# Side-chain substitutions in a minibinder against bacterial tryptophan synthase

Target, bacterial tryptophan synthase: MVKVSYEQKPYRKTMMRMWGAEVFPSPTDRTDAGRAILAQDPNSPGSLGIAISEAVEDAVKSGGHTKYSLGSVLNHVLLHQTIVGLETKKQLEIAGDAPDILIGCVGGGSNFGGFSFPFVSDKAKGRNIRIVAVEPDACPTLTKGPFAYDYGDTAKMAPIAKMYTLGHDFVPAGIHAGGLRYHGMAPQISLLKNEDIIEAVAVPQTKVFNAGIIFAKTEGIIPAPETTHAIGVAIDEALKCKESGEKKTIVFNFSGHGHLDLGAYEAYLDGKIEDFTYPEEKIKESLAKLPKVGE

Starting binder: MTLIKRIFARAEEMADEVKEEAKLDPDLKIEDIMFAMSYEPDDDGEEPFELVFFVFIIDGRYYMFSYDEDEDTVVDIEEVVV

Predicted complex (target, then binder):
């Protein structure tokens, strides 16, 4: 688990341990990749890129008895999640409806891919569908990153891919939406953005937590901090329709519940959550380390 | 958008050929053609190439294919397990 998430979300760790898993905060001193990071910054909050490097290293060094599993970015992971978008399409048909706006949160891109990919064909055939990816201001890959070749992990153990990236060395701010704290975007989502099939928006943490509270009060379901990003933009689009008088069907992906995130909501309600805009100079420093390809 | 639109249009034109290659009942309808993409760099490091993959959805099964840009056709049709 990324160290800042390990500290912020103790019940995710507890649940994993109840199932018999071992859980370590990343960066760890248990791997060469983790030790390299700790040698540079003993107080590193970690990143998904660092955690991926440590997990891949552990699997590679195991001699084949340990397998690696990734929760996003890879083709098979996104393909497996397309059940969500395929069922959404069928549910809308049964309701006699069709989407005008699709909204999902993005970190590595898997939930968004699973939700939106079944609708890409409809848009390519000329249907007027807006497909909106929502990212945090603290990790603005699609909105501030270049479309460039980069590694999926900090130690450069994964293959190079063309993606919207903040750089494989980028360490995101310690926001509570831990699943959205990734330096890169899945190549599949990145291509759709570059082809103007999807649009992207970045949102501040306090706005999306407020959206999560609104949703919980109105629907009785507590969204994950990641999911609140989609909800926040869905509310914005609904308010635009109210002002214009236009009728639109807005569909957002409820990608996770927040029952293990009540500590984050408590911090928000106590006024302890602040907005963070990542300094452009630090983004430039990270991007200066991008691999050179085609030389 | 031009490349992705071309691939969808060409894949729809090849529906019967896809069913024949997959050894499927020719009366089955293609439910959808879904975007999926993979990208891999060139092994010699000169220039990475884009592999663009799409999936035919036929009778609840997934048949992945790639697009040959030079021939303007779909190739390498293979059933994938989801």
């Amino acid at each position: 688990m990324v160290k800042v998430s390990y500290e912020q979300k103790p019940y995710r760790k507890t649940m994993m341990r109840m199932w018999g898993a071992e859980v370590f905060p990343s960066p760890t001193d248990r791997t060469d990749a983790g030790r390299a990071i700790l040698a540079q910054d003993p107080n590193s909050p970690g990143s998904l890129g660092i955690a991926i490097s440590e997990a891949v290293e552990d699997a590679v060094k195991s001699g084949g008895h340990t397998k690696y599993s990734l929760g996003s970015v890879l083709n098979h992971v996104l393909l497996h999640q397309t059940i969500v978008g395929l069922e959404t399409k069928k549910q809308l048909e049964i309701a006699g409806d069709a989407p005008d706006i699709l909204i999902g949160c993005v970190g590595g891109g898997s939930n968004f891919g699973g939700f939106s990919f079944p609708f890409v064909s409809d848009k390519a055939k000329g249907r007027n569908i807006r497909i909106v990816a929502v990212e945090p201001d603290a990790c603005p890959t699609l909105t501030k990153g270049p479309f460039a070749y980069d590694y999926g992990d900090t130690a450069k153990m994964a293959p190079i891919a063309k993606m919207y990236t903040l750089g494989h060395d980028f360490v995101p701010a310690g926001i509570h939406a831990g699943g959205l704290r990734y330096h890169g975007m899945a190549p599949q989502i990145s291509l759709l953005k570059n082809e103007d099939i999807i649009e992207a928006v970045a949102v501040p943490q306090t706005k999306v937590f407020n959206a999560g509270i609104i949703f919980a009060k109105t629907e009785g379901i507590i969204p994950a901090p990641e999911t609140t990003h989609a909800i926040g933009v869905a509310i914005d689009e609904a308010l635009k329709c109210k002002e214009s008088g236009e009728k639109k069907t807005i569909v957002f992906n409820f990608s996770g519940h927040g029952h293990l995130d009540l500590g984050a909501y408590e911090a928000y309600l106590d006024g302890k959550i602040e907005d963070f805009t990542y300094p452009e100079e630090k983004i430039k420093e990270s991007l200066a380390k991008l691999p050179k390809v085609g030389e | 958008m031009t490349l992705i639109k071309r691939i969808f249009a060409r894949a729809e034109e090849m529906a019967d050929e896809v069913k024949e290659e997959a050894k499927l009942d020719p009366d089955l309808k293609i439910e959808d053609i879904m975007f999926a993409m993979s990208y891999e760099p060139d092994d010699d490091g000169e220039e990475p190439f884009e592999l663009v993959f799409f999936v035919f959805i036929i009778d609840g099964r997934y048949y992945m294919f790639s697009y040959d840009e030079d021939e303007d056709t779909v190739v390498d049709i293979e059933e994938v397990v989801v």

All structures and outcomes here are model predictions, and experiments might show different effects on binding.

## Ile4 to Tyr, Val82 to Leu

This design performs about like the starting binder in silico, so that binder remains the baseline. In the first helix, Tyr4 trades the target's Leu191, Leu192 and Glu195 for Val120 and Ala124, while keeping Ile197. At the binder's tail, Leu82 rests on target Leu79 and His80, as valine does.

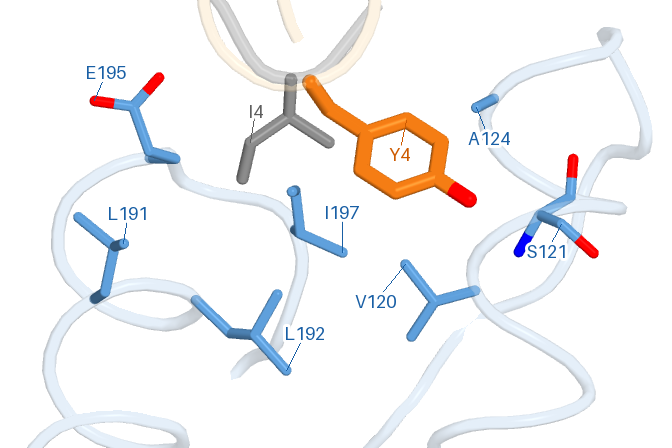
Ile4 to Tyr, with the old side chain gray, the new one orange and target residues, including Val120, Ala124 and Ile197, blue. Each close-up shows one of several predicted models, with close polar atoms joined by dashes; the description keeps to bonds found in a majority of the models.

## Met34 to Asn, Phe35 to Leu, Met37 to Ala

The predicted effect is neutral. These smaller side chains in the first strand give up packing on the target's Thr82, Pro118, Gln188 and Leu192, though Leu35 retains Phe117. New contacts from binder Ile33 and Val52 may compensate.

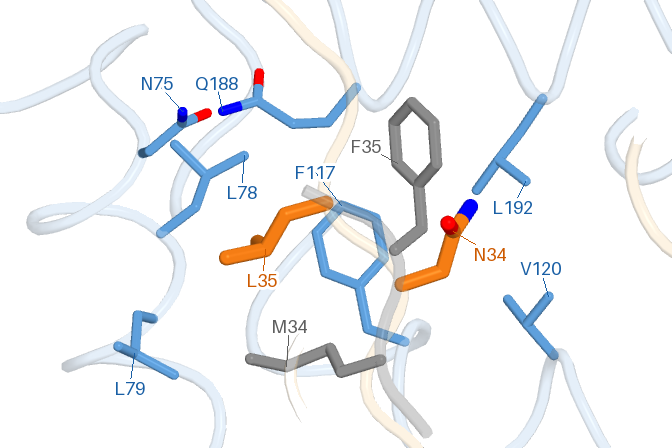
Phe35 to Leu and Met34 to Asn near target Phe117, Val120 and Leu192, with the old binder overlaid on the new pose.

## Glu12 to Asn, Asp32 to Ser, Phe35 to Met

The modelled interface holds level. Binder positions 12 and 32 lose their salt bridges to target Lys125 and Lys89, and Met35 lies against Leu191 instead of the patch around Phe117. Neither bridge appears essential.

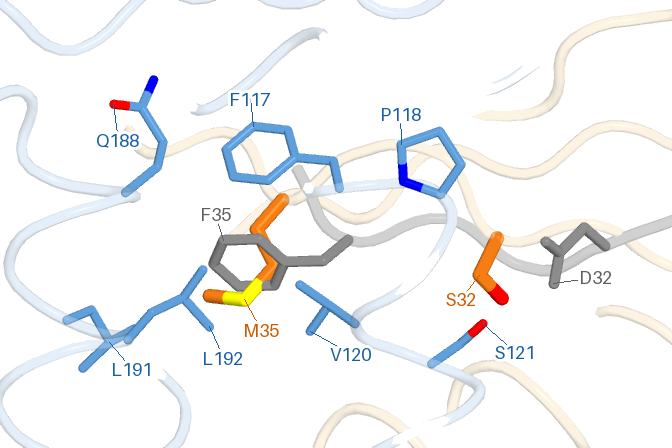
Phe35 to Met and Asp32 to Ser beside target Phe117, Ser121 and Leu191.

## Glu12 to Gln, Met37 to Val

Predicted performance is essentially unchanged. Uncharged Gln12 lets go of target Lys125, again suggesting a dispensable bridge. Val37 meets target Pro187, replacing methionine's packing on Gln188 and Leu191 and its backbone hydrogen bond to Asn75.

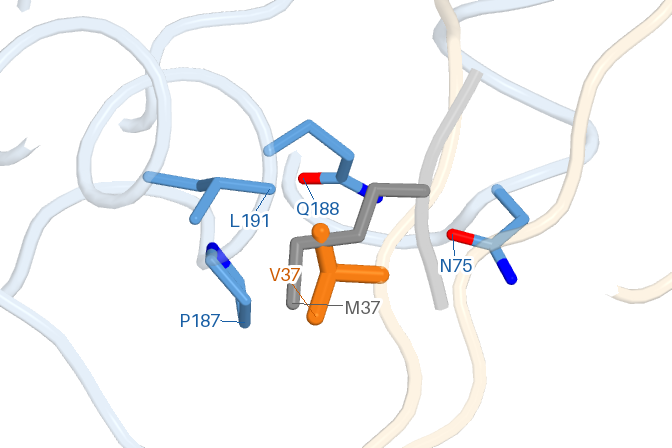
Met37 to Val among target Asn75, Pro187, Gln188 and Leu191.

## Glu46 to Ala, Val82 to Ile

This design matches the baseline in silico. The binder loop loses its backbone hydrogen bond from position 46 to target Gly294. Ile82 preserves contact with target Leu79 and His80, so the tail seems to accept any of the three branched aliphatic residues.

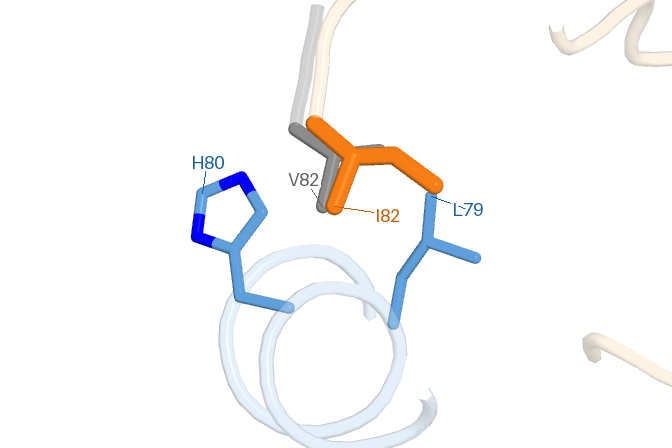
Val82 to Ile against target Leu79 and His80.

## Asp32 to His, Glu40 to Ala

The modelled interface improves greatly, and both substitutions enter the baseline. His32 only grazes target Ser121, giving up aspartate's hydrogen bond there and its salt bridge to Lys89. Neither residue at loop position 40 makes a steady contact, while binder Thr2 gains a hydrogen bond to target Glu195. These contacts do not explain so large a gain, and neither substitution can be credited alone.

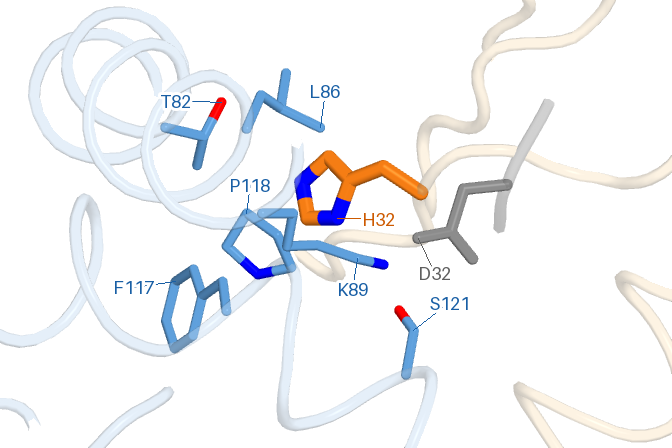
Asp32 to His near target Lys89 and Ser121.

## Met34 to Glu, Ala36 to Val

The predicted effect is strongly negative. Glu34 stays against target Leu79 and Phe117 but loses Leu78. Val36 touches target Asn75 as alanine does, while binder Ser38 loses its hydrogen bond to that residue. Placing a carboxylate against nonpolar side chains is a plausible cause, since it must shed water without gaining a charged partner.

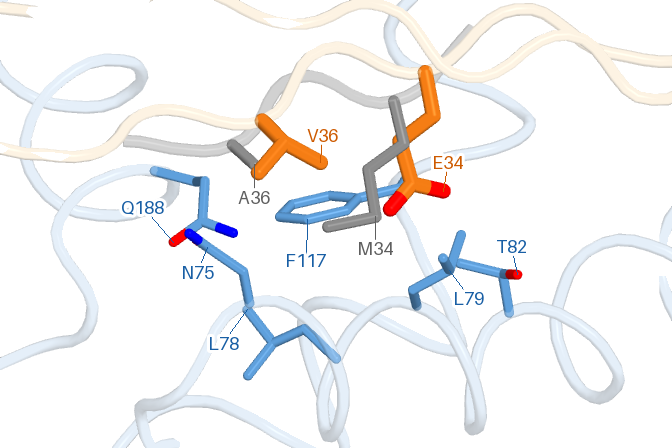
Met34 to Glu and Ala36 to Val near target Asn75, Leu78, Leu79 and Phe117.

## Ile4 to Met, Tyr39 to Lys

This design underperforms in silico, and the binder shifts position. Met4 keeps target Glu195 and Ile197 but leaves Leu191 and Leu192. Lys39 merely brushes target Tyr149, where tyrosine also packs against Ala161, Lys162 and Pro187. Either loss could matter, and a positive charge may be unwelcome near the target's Lys162.

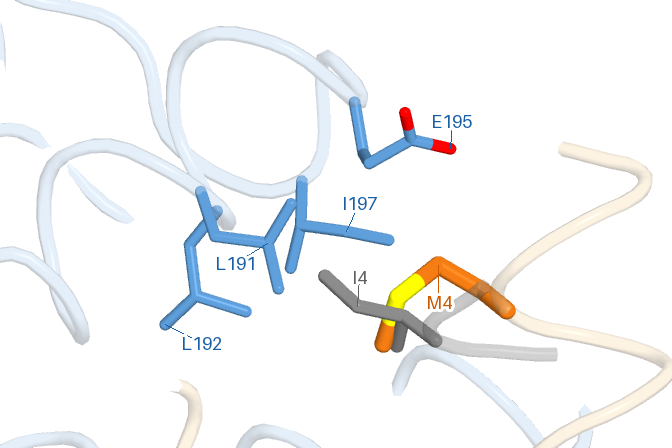
Ile4 to Met beside target Leu191, Leu192, Glu195 and Ile197.

## Leu3 to Arg, Phe35 to Leu

The predicted effect is positive, and both substitutions are carried forward. Arg3 largely withdraws from target Leu191 and Glu195. As the binder resettles, position 35 moves from target Gln188, Leu191 and Leu192 to Asn75, Leu79 and Phe117. Binder Glu31 gains packing on target Leu86 and a salt bridge to Lys89, and Ile33 reaches Thr82. The new seating may explain the gain, since Leu35 also appears in an earlier neutral design.

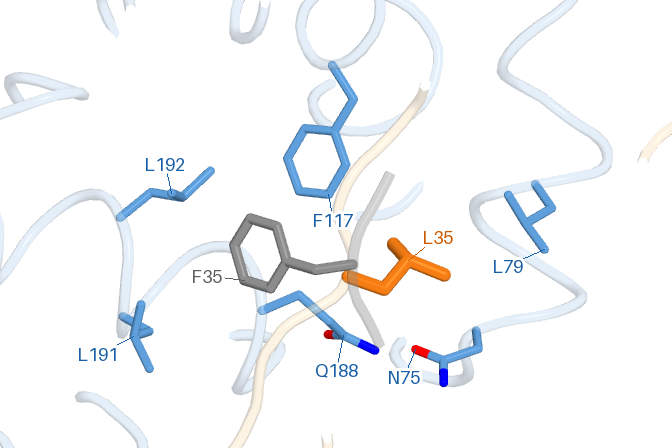
Phe35 to Leu between target Asn75, Leu79 and Phe117 and target Gln188, Leu191 and Leu192.

## Glu31 to Asn, Asp42 to Gly

The modelled interface deteriorates sharply. Asn31, shorter and uncharged, loses target Leu86 and the Lys89 salt bridge. Gly42 loses both packing and a hydrogen bond with target Tyr151. Two loop attachments disappear together, so their shares of the damage are unknown.

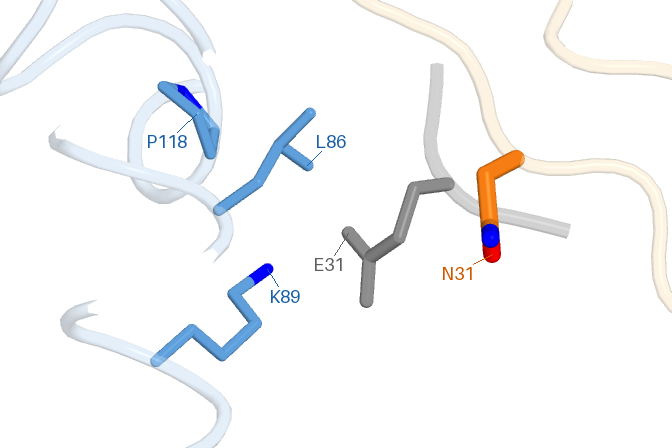
Glu31 to Asn near target Leu86 and Lys89.

## Asp42 to Asn, Phe53 to Arg

In silico, this design underperforms the baseline. Asn42 resembles aspartate in shape but does not hold target Tyr151, hinting that the charge matters. In the second strand, Arg53 loses phenylalanine's faint contact with target Asn75. Binder Leu35 also slips off target Leu79.

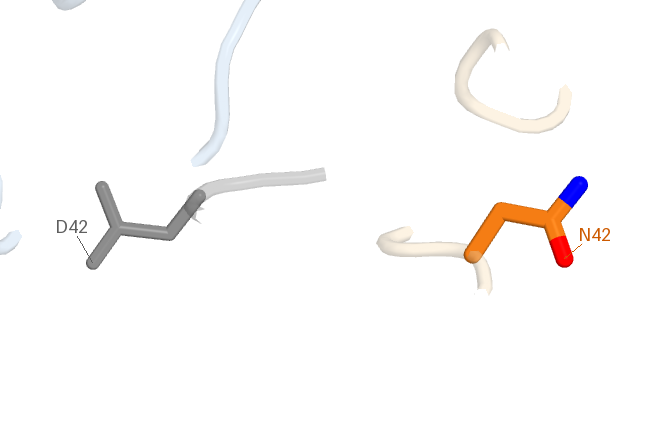
Asp42 to Asn, with the old binder overlaid on the new pose and no target residue near enough to show.

## Ala36 to Asp, Phe53 to Tyr

The predicted effect is negligible, and the baseline stands. Asp36 still contacts target Leu191, and Tyr53 skims Asn75 as phenylalanine does. Binder Asp42 loses its hydrogen bond to target Tyr151, so that bond alone seems unlikely to explain the preceding declines.

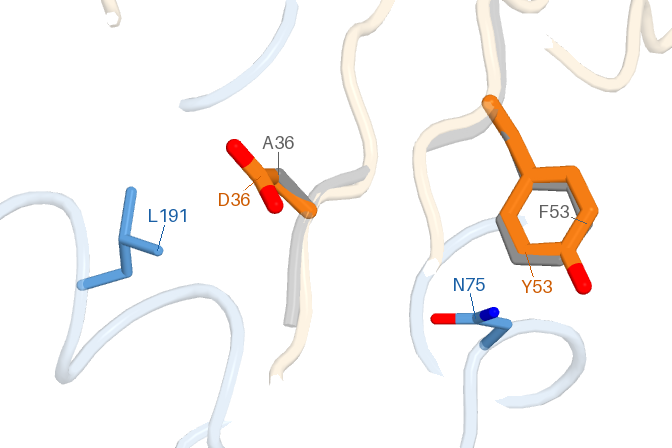
Ala36 to Asp and Phe53 to Tyr by target Leu191 and Asn75.

## Pro48 to Ile, Val80 to Met

The modelled interface deteriorates. Both loop substitutions add packing: Ile48 reaches target Ile160 besides Tyr149 and Val293, and Met80 settles on Leu79. However, the binder moves, Glu31 loses target Leu86 and the Lys89 bridge, and Ile33 leaves Thr82. Added bulk, or the loss of proline's rigidity, may disturb the overall fit.

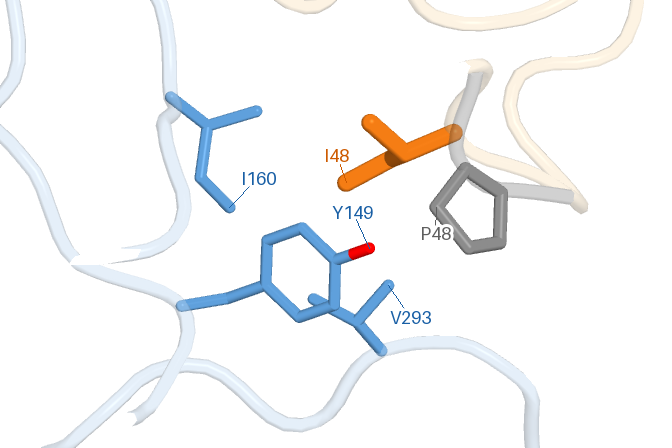
Pro48 to Ile against target Tyr149, Ile160 and Val293.

## Asp42 to Leu, Phe53 to Tyr

The predicted effect is negative. Leu42 loses target Tyr151, Tyr53 makes no steady contact, and binder Leu35 comes away from target Asn75 and Leu79. Because Tyr53 is tolerated alongside Asp36, Leu42 is the likelier cause. Aspartate may help shape this loop as well as touch the target.

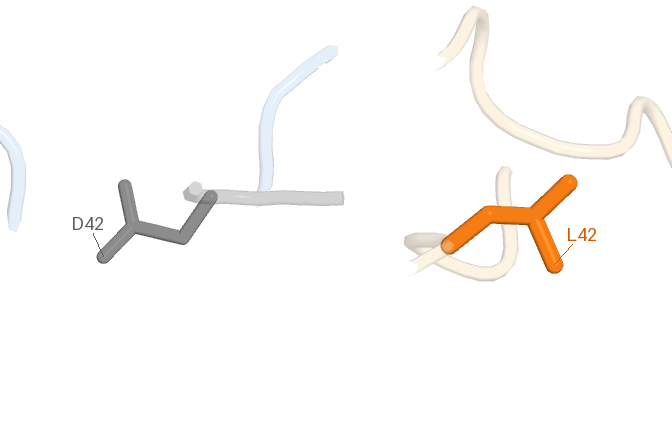
Asp42 to Leu, with the old binder superposed on the new pose and no target residue within drawing range.

## Met34 to Asn, Ala36 to Val, Tyr39 to Met

This design outperforms the baseline in silico and replaces it. Asn34, like the methionine before it, only skirts target Phe117. Val36 keeps target Leu191, and Met39 keeps Ala161 while releasing Pro159. Neighbors gain contacts: binder His32 forms a backbone hydrogen bond to target Ser121, and Ser38 packs on Lys162. The strand may sit better as a whole, though no single substitution is isolated.

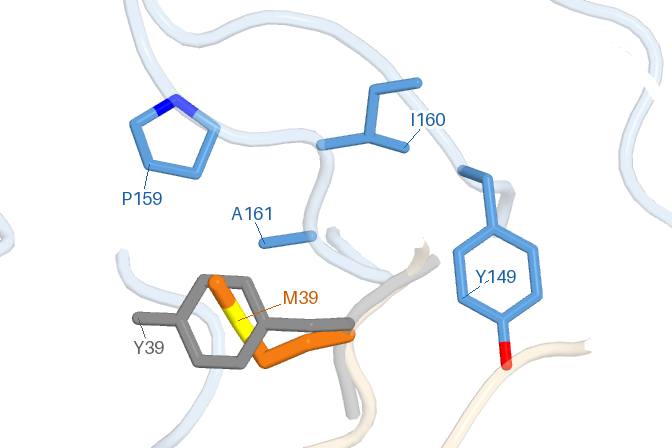
Tyr39 to Met near target Pro159 and Ala161.

## Phe8 to Leu, Glu47 to Gln

The modelled interface is about as good as before. In the helix, the smaller Leu8 keeps target Ala124 but loses Val120 and Ser121, perhaps offset by binder Ile4 reaching Leu192. Gln47 lies as loosely by target Gly294 as glutamate does.

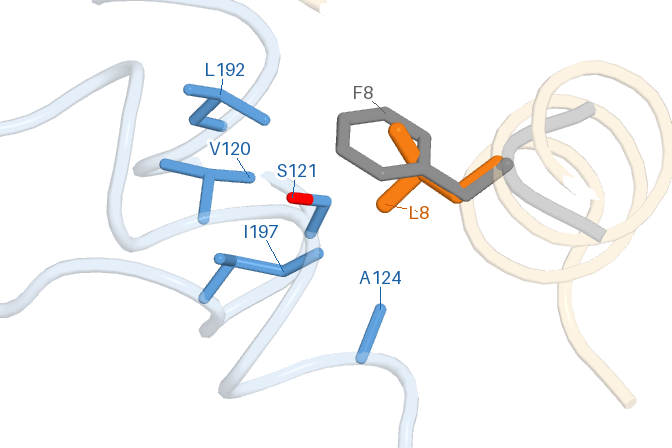
Phe8 to Leu beside target Val120, Ser121 and Ala124.

## Ala40 to Phe, Ile57 to Phe, Glu78 to Asp

The design underperforms badly in silico, with a displaced binder. In the baseline, Ala40 nestles against target Tyr149, Ile160 and Val293 and forms a backbone hydrogen bond with Ile160. Phe40 exchanges all of this for Ala161, suggesting that the ring does not fit. Phe57 still contacts target Leu86 but could also contribute to the shift, and position 78 remains out of steady contact.

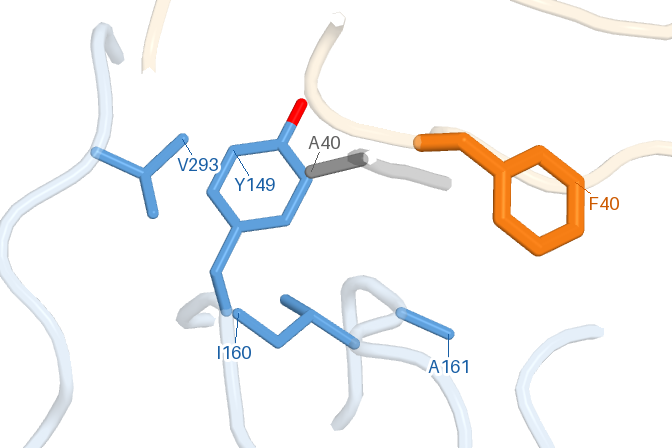
Ala40 to Phe near target Tyr149, Ile160, Ala161 and Val293.

## What the predictions favor

The best design carries Arg3, His32, Asn34, Leu35, Val36, Met39 and Ala40. It far outperforms the starting binder in silico, and its interface is predicted with confidence.

Final binder: MTRIKRIFARAEEMADEVKEEAKLDPDLKIEHINLVMSMAPDDDGEEPFELVFFVFIIDGRYYMFSYDEDEDTVVDIEEVVV

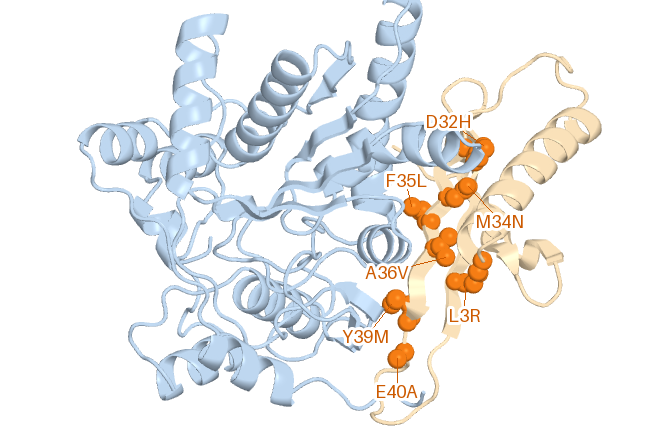
The final complex, with the target pale blue, the binder pale orange and the side chains that differ from the start as orange spheres.

The predictions favor a largely nonpolar first strand lying along the target. Binder Ile33 and Leu35 cover target Leu79 and Phe117, while Val36 and Met37 meet Leu191, Pro187 and Gln188. Ser38 and Ala40 pair their backbones with target Lys162 and Ile160, with an uncharged residue favored at 39 and a small one at 40.

Around this strand, binder Glu31 offers length and negative charge to target Leu86 and Lys89, Ile57 also covers Leu86, and Pro48 rests on Tyr149 and Val293. Helix positions 4 and 8 supply hydrophobic packing near target Ile197 and Ala124, with some latitude in size. Binder positions 12, 46, 47 and 82 look tolerant.

Keep Asp42: it makes no steady contact in the final model, but every design replacing it underperforms. Avoid glutamate at 34, lysine at 39, asparagine at 31 and extra bulk at 40, 48 or 80, remembering that each of these warnings comes from substitutions made in combination.